Engineer: A methionine sits amid the largely helical site on our target, the EcoEI R protein C-terminal domain-containing protein from Eubacteriales.

The target is MLYKYSDLAQQVLQTLLERYMNDGIRDIADTKILEQKEFQHFGSPMKIAKLFGSRAAYLQAVKELQDELYSA

The starting antibody Fv is VH: EVQLVESGGGLVQPGGSLRLSCAASGFTISDYKMHWVRQAPGKGLEWVARIKPSDGDTRYADSVKGRFTISADTSKNTAYLQMNSLRAEDTAVYYCAKQDITPKLLRMDVWGQGTLVTVSS VL: DIQMTQSPSSLSASVGDRVTITCRASQDIRIFSYYLTAWYQQKPGKAPKLLIYWGSRLQSGVPSRFSGSGSGTDFTLTISSLQPEDFATYYCQQFGKNSSTFGQGTKVEIK

The predicted pose of the binder on its target:
Amino acid sequence: MLYKYSDLAQQVLQTLLERYMNDGIRDIADTKILEQKEFQHFGSPMKIAKLFGSRAAYLQAVKELQDELYSA
Amino acid sequence: EVQLVESGGGLVQPGGSLRLSCAASGFTISDYKMHWVRQAPGKGLEWVARIKPSDGDTRYADSVKGRFTISADTSKNTAYLQMNSLRAEDTAVYYCAKQDITPKLLRMDVWGQGTLVTVSS
Amino acid sequence: DIQMTQSPSSLSASVGDRVTITCRASQDIRIFSYYLTAWYQQKPGKAPKLLIYWGSRLQSGVPSRFSGSGSGTDFTLTISSLQPEDFATYYCQQFGKNSSTFGQGTKVEIK
């Protein structure tokens, strides 16, 4: 459930969702996408991953987002 | 040109069976979700079922569970609806439709022309 | 299955009128601020035509007088200035985890 994350973490996930909706990026499950312009105001990829607790926790959150999209 | 063509509709008695086909051209069905939507004469749209051909995942409306089976044959680029134990209330035009998985999720943009199923004594 | 209530069931309008059609879902089906919904137009004897997806995104080739929005469990289709070709029946749809549901339809008739 995506609403368990902090407000900032949810904003990161929403930005990923918008990227997926607009550009159809199929592999959003790594941190390279976080280097792109729309993520810059959140900070570095490492700082963004820390919003979730770790890089592994971030990747799990992205998988949860993908699972929600897949169900729809 | 992206196209869906339904076939297999016809007249059948209550309790009978029919198999509908939805032949796709211009795209590969394993890249999408495929839906069946029906419309009884003079009535609104009713979602029936969908399949994701890439992994075989299926979902059904409560009104058809246990009686209808959606399937796909990716080698023929065709989706099917097996309808068993047909009832008068199953009388409808049956449409198939393509739903994007990626990139534009929730977009059911291509529909077939429909095939009429009439269930009557 | 999720219940969907569409209103009104019919309306009469003149060319140039602003028309609003509303659907209410029995459950909230959003991911963040985005509605998992679509709107369709259907003319007699024809398959439905997609107008709006993701609650507010306009399908290619659909005139900009069509728009979609949502608030809570309600979502709306607006036609800002009704044209002769817009007299048709309109349906909303929502996408749930296990099923999808259409509204009952709204027939837009010439006054």
């Amino acid at each position: 459930m995506l609403y368990k994350y902090s407000d900032l973490a949810q904003q990161v996930l929403q930005t990923l969702l918008e990227r997926y909706m607009n550009d159809g990026i199929r592999d959003i499950a790594d941190t390279k996408i976080l280097e792109q312009k729309e993520f810059q105001h959140f900070g570095s990829p490492m700082k963004i991953a820390k919003l979730f607790g770790s890089r592994a926790a971030y990747l799990q959150a992205v998988k949860e987002l993908q699972d929600e999209l897949y169900s729809a | 040109e992206v196209q869906l063509v339904e076939s297999g509709g016809g007249l059948v008695q209550p309790g009978g069976s029919l198999r509908l086909s939805c032949a796709a051209s211009g795209f590969t069905i394993s890249d999408y979700k495929m839906h069946w939507v029906r419309q009884a004469p003079g009535k609104g749209l009713e979602w029936v079922a969908r399949i994701k051909p890439s992994d075989g995942d299926t979902r059904y409306a409560d009104s058809v569970k246990g009686r209808f089976t959606i399937s796909a044959d990716t080698s023929k680029n065709t989706a099917y609806l097996q309808m068993n134990s047909l009832r008068a209330e199953d009388t409808a035009v049956y449409y198939c439709a393509k739903q994007d998985i990626t990139p534009k999720l929730l977009r059911m943009d291509v529909w077939g022309q429909g095939t009429l199923v009439t269930v009557s004594s | 299955d999720i219940q969907m209530t569409q209103s009104p069931s019919s309306l009469s309008a003149s060319v140039g009128d602003r028309v609003t059609i509303t659907c209410r879902a029995s459950q909230d089906i959003r991911i963040f601020s985005y509605y998992l919904t679509a709107w369709y137009q259907q003319k007699p004897g024809k398959a439905p035509k997609l107008l709006i997806y993701w609650g507010s995104r306009l399908q290619s080739g659909v005139p900009s007088r069509f728009s979609g929005s949502g608030s809570g469990t309600d979502f709306t289709l607006t036609i800002s200035s009704l044209q002769p070709e817009d007299f048709a029946t309109y349906y909303c749809q929502q996408f749930g985890k296990n099923s999808s549901t259409f509204g009952q339809g709204t027939k837009v008739e010439i006054k």

Numbering runs sequentially along each chain. What surrounds that methionine?

Analyst: Target M21 lies between VL Y34, W54 and R57, while VH K33 hydrogen-bonds to the target's C-terminal backbone. All structures and outcomes here are computed and would need testing at the bench.

Engineer: What about VL I31L/N98Q, in CDR-L1 and L3?

Analyst: The pair is predicted to be tolerated, ranking about level, so the start remains the incumbent. Leucine keeps isoleucine's packing on target L17 but loses E68. Neither amide at VL 98 holds a steady contact.

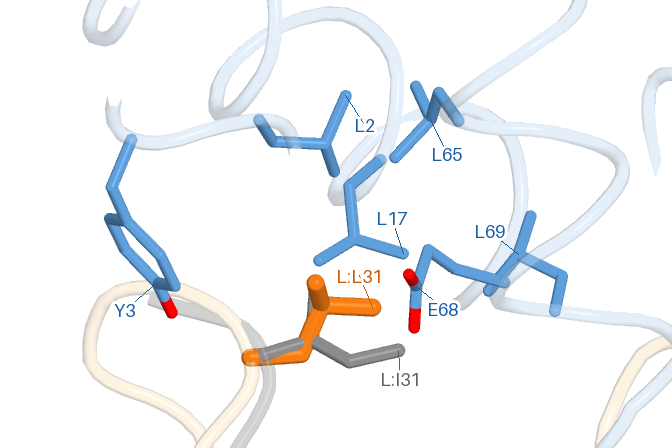
VL I31L near target L17, E68 and L69, with the old side chain gray, the new orange and the target blue. These views use one predicted model apiece and draw its polar contacts as dashes; some don't hold up in repeat predictions, and the text doesn't count them.

Engineer: And VL Y34D/G96H, in the same loops?

Analyst: That comes out far behind in the prediction, with no reliable pose. The tyrosine lies across target Q14, L17, E18 and M21, hydrogen-bonding to E18. Aspartate would shrink that surface and probably repel E18, though the histidine may contribute.

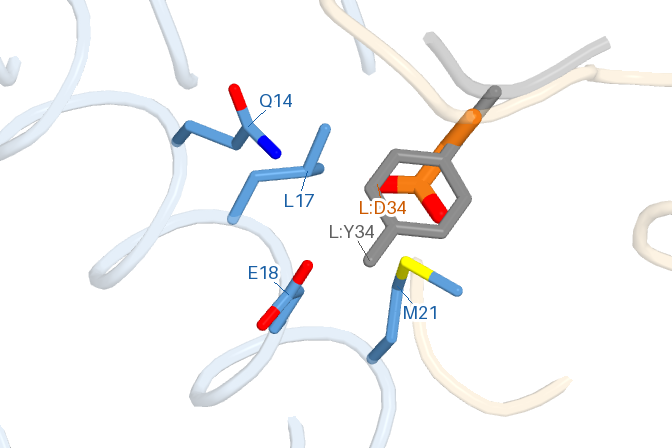
VL Y34D with target Q14, L17, E18 and M21.

Engineer: VL F32Q/L36R in CDR-L1, with R57Y in L2?

Analyst: They are predicted to be very damaging, and the pose is uncertain. VL F32 nestles against target L2, Q10, L13 and Q14, a partly greasy patch that glutamine may fill poorly. VL R57's hydrogen bond to target N22 is also at risk.

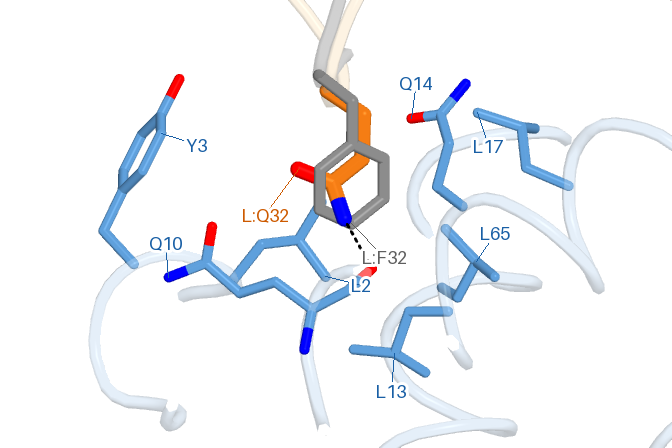
VL F32Q with target L2, Q10, L13 and Q14.

Engineer: VH D57E, in CDR-H2, with VL Y34R/G96R?

Analyst: This variant comes out ahead in the prediction and becomes the incumbent. VL R34 still packs on target L17 and M21, and replaces tyrosine's hydrogen bond to E18 with a salt bridge. VL R96 pairs with target E68, where glycine only grazed the C-terminus. VH E57 has no steady contact. Charge pairing is the likely explanation, though neither arginine is isolated.

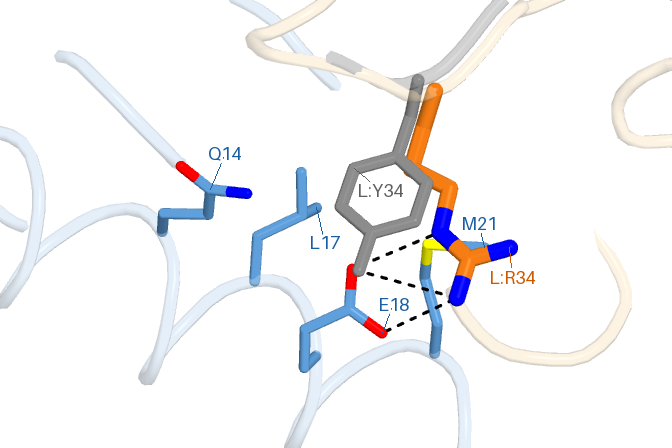
VL Y34R with target L17, E18 and M21.

Engineer: VH P103Y, in CDR-H3, with VL F32Y?

Analyst: The prediction puts them behind. VH 103 trades proline's packing on target Y20 for a glancing touch on D23 and G24, and neighboring VH K104 loses M21 and N22. VL Y32 gains target Y3 and L17 but leaves L2. Proline may help shape its loop.

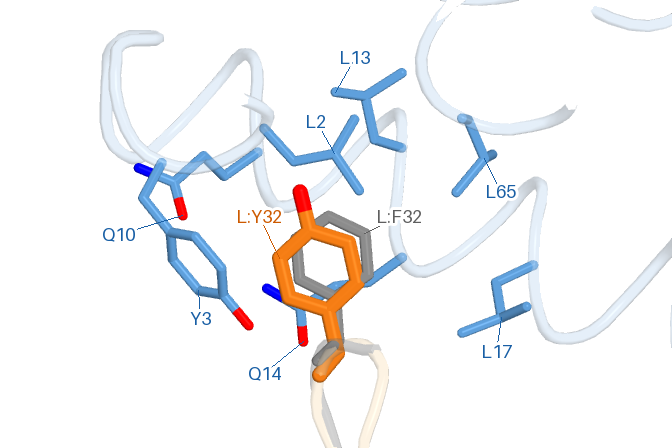
VL F32Y with target L2, Y3, L13 and L17.

Engineer: VH I101T, also in H3, with VL R34D?

Analyst: That is predicted to be damaging. Aspartate keeps the packing on target L17 and M21 but puts a negative charge beside E18, plausibly turning attraction into repulsion. VH 101 also swaps a backbone hydrogen bond with target Y70 for a bond to R26.

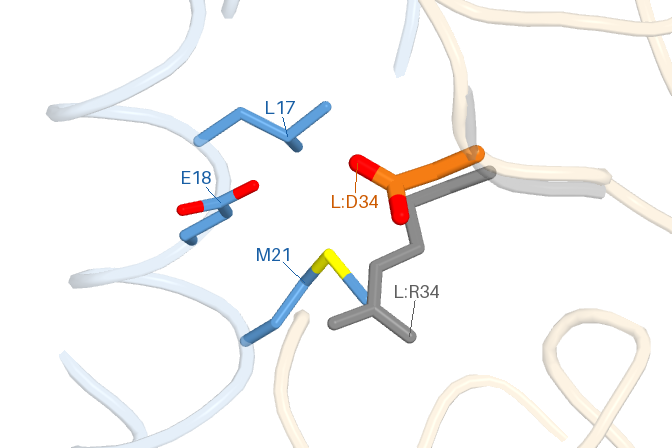
VL R34D with target L17, E18 and M21.

Engineer: VL I31Q/L36R?

Analyst: These fall far behind in the prediction, without a trustworthy pose. VL I31 rests on target L17 and L69, and VL L36 brushes L69. Polar or charged replacements probably suit those leucines poorly.

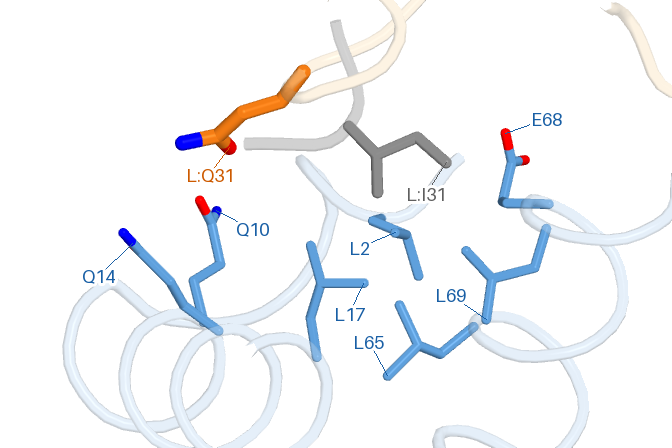
VL I31Q laid onto the earlier design's pose, near target L17 and L69.

Engineer: VH R50I, in H2, with VL R57Y?

Analyst: The predicted damage is large, and no dependable pose emerges. VH R50 hydrogen-bonds to target S71's backbone, which an isoleucine side chain cannot do. VL R57 bonds to target N22 and M21's backbone, a geometry tyrosine may not match.

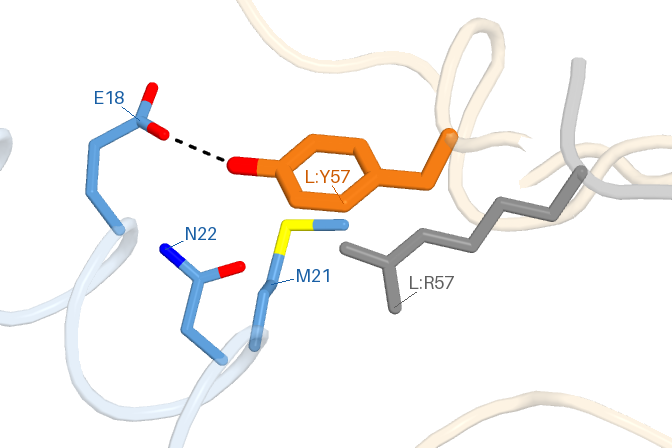
VL R57Y with target E18, M21 and N22.

Engineer: VL I31L with VL G55L, in L2?

Analyst: They are predicted to be advantageous and are carried forward. VL L31 adds target E68 to its packing on L17 and L69, and VL L36 settles onto L69. VL 55 has no steady contact before or after. Since I31L earlier appears in a neutral variant, the gain may depend on G55L or the changed background.

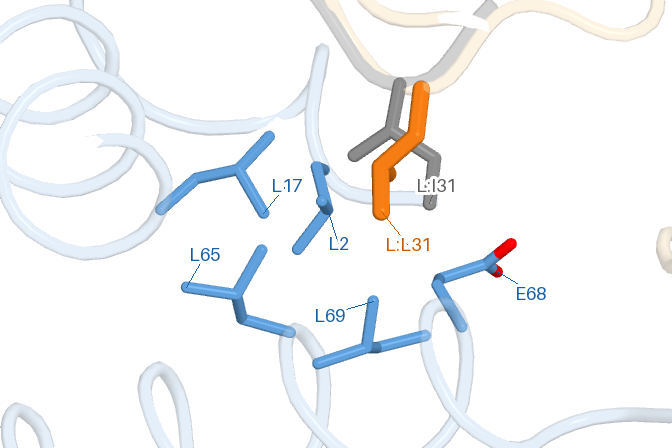
VL I31L with target L17, E68 and L69.

Engineer: VH T102S/L105I, both in H3, with VL N98Q?

Analyst: This comes out far behind in the prediction. VH 102 still skims target G24, VH 105 has no steady contact, and VL 98 still grazes S71 and A72. VH R59 loses its bond to S71's backbone, but the contacts hardly explain such a drop.

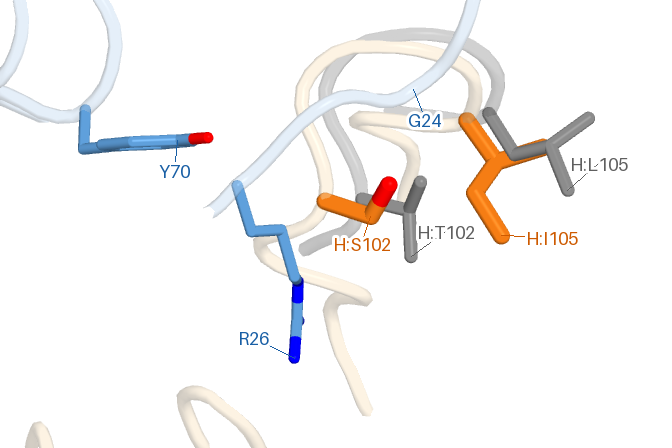
VH T102S/L105I with target G24, R26 and Y70.

Engineer: VH K33R, in H1, with VL I29S/F32Y, in L1?

Analyst: They are predicted to be severely damaging, leaving the pose unresolved. VH K33 bonds to the backbone of target Y70 and A72, where bulkier arginine may not fit. VL I29 has no steady contact, and F32Y adds a hydroxyl beside target leucines. Any could be responsible.

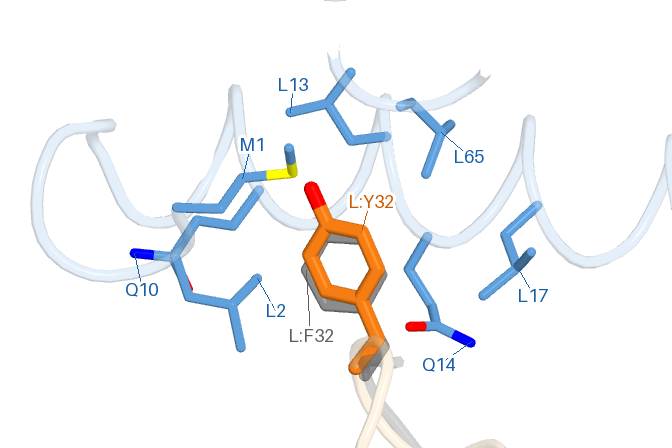
VL F32Y with target L2, Q10, L13 and Q14.

Engineer: VH R59H, in H2, with VL L36M/W54F?

Analyst: The set lands far behind in the prediction, with no convincing pose. VL W54 spans target M21 and L69, and phenylalanine offers less surface. The other mutations risk VL L36's packing on L69 and VH R59's bond to S71.

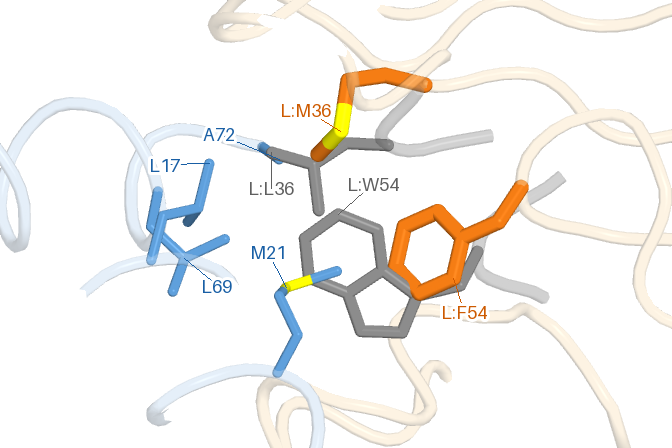
VL L36M/W54F with target L17, M21, L69 and A72.

Engineer: VH T102V with VL F32P/L36Y?

Analyst: Heavy damage is predicted, and the binder cannot be placed reliably. Proline removes the ring lying against target L2 and L13 and may distort CDR-L1. Tyrosine could crowd target L69, while VH T102 has only a faint contact to lose.

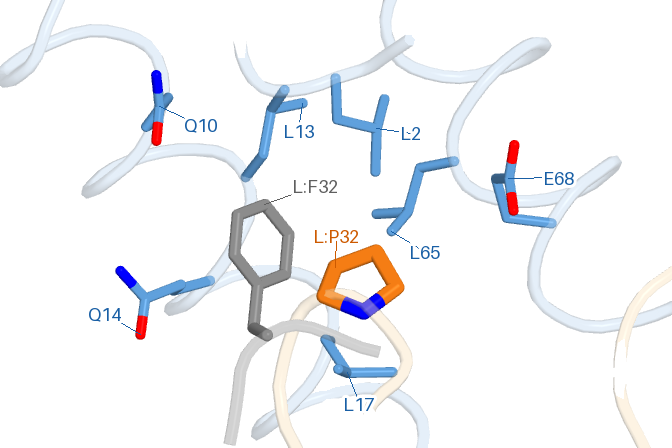
VL F32P laid onto the earlier design's pose, near target L2 and L13.

Engineer: VH T102S/R107G, in H3, with VL N98Q?

Analyst: This comes out ahead in the prediction and takes over as incumbent. None of the three holds the target firmly, before or after. Nearby, VH P103 gains target G24, VH K104 moves from M21 to D23, and VH L106 leaves L69 and Y70. T102S and N98Q fare badly with L105I on the same background, so the difference lies in adding R107G, keeping L105, or both. Glycine may let the loop resettle.

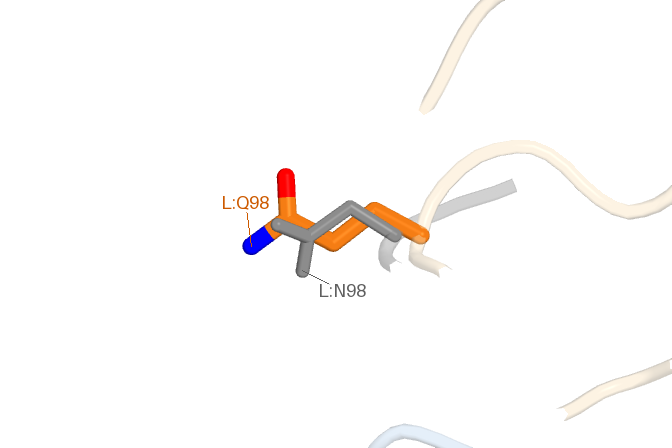
VL N98Q, with the old binder laid onto the new pose and no target residue close enough to draw.

Engineer: VH R50L/Q99N, in H2 and H3, with VL R57L?

Analyst: The prediction leaves them far behind. VH L50 packs on target Y70 and S71 but loses the backbone hydrogen bond, and VL L57 lets go of M21 and N22. VH 99 stays peripheral. New packing apparently cannot replace those polar contacts.

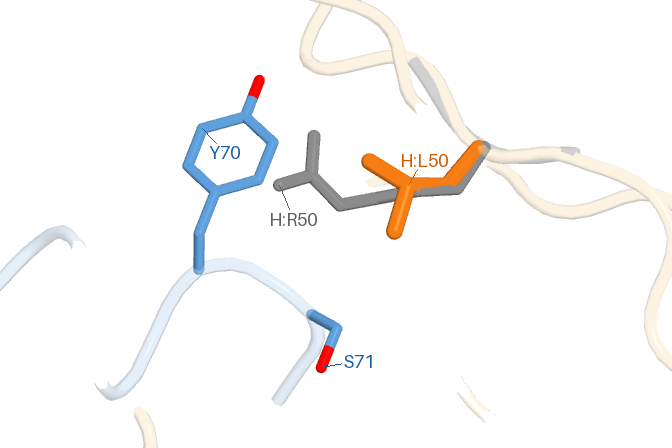
VH R50L, with the old binder laid onto the new pose, beside target Y70 and S71.

Engineer: VH R50Q with VL L36R?

Analyst: That is predicted to be strongly damaging. Glutamine rests on target A72 and loses the bond to S71, perhaps for lack of reach. VL 36, by now without a steady contact, gains packing and a hydrogen bond at target L69, yet the pair still ranks far lower.

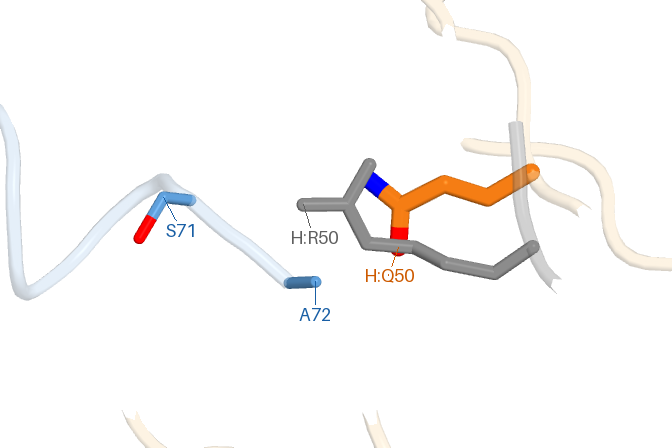
VH R50Q with target S71 and A72.

Engineer: Which design is best overall?

Analyst: The one carrying VH D57E/T102S/R107G and VL I31L/Y34R/G55L/G96R/N98Q. It comes out far ahead of the start in the prediction, with a confidently modelled interface.

Its sequence is VH: EVQLVESGGGLVQPGGSLRLSCAASGFTISDYKMHWVRQAPGKGLEWVARIKPSDGETRYADSVKGRFTISADTSKNTAYLQMNSLRAEDTAVYYCAKQDISPKLLGMDVWGQGTLVTVSS VL: DIQMTQSPSSLSASVGDRVTITCRASQDIRLFSRYLTAWYQQKPGKAPKLLIYWLSRLQSGVPSRFSGSGSGTDFTLTISSLQPEDFATYYCQQFRKQSSTFGQGTKVEIK

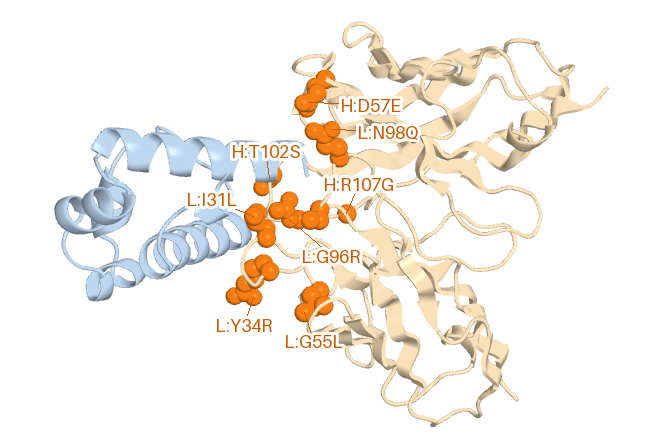
The final complex, target pale blue and binder pale orange, with side chains that differ from the start as orange spheres.

Engineer: What does this target want from a binder?

Analyst: The predictions favor hydrophobic packing edged with positive charge. VL F32 covers target L2 and L13, VL L31 covers L17 and L69, and VL W54 spans M21 and L69. Arginines at VL 34 and 96 pair with target E18 and E68. VL R57 bonds to M21 and N22, VH K33 and R50 hold the C-terminal backbone, and VH P103 and K104 cover the region around G24.

They disfavor aspartate at VL 34, arginine at VL 36, and the replacements tried for VL F32, VL R57 and VH R50. Every variant combines mutations, so these preferences remain inferences.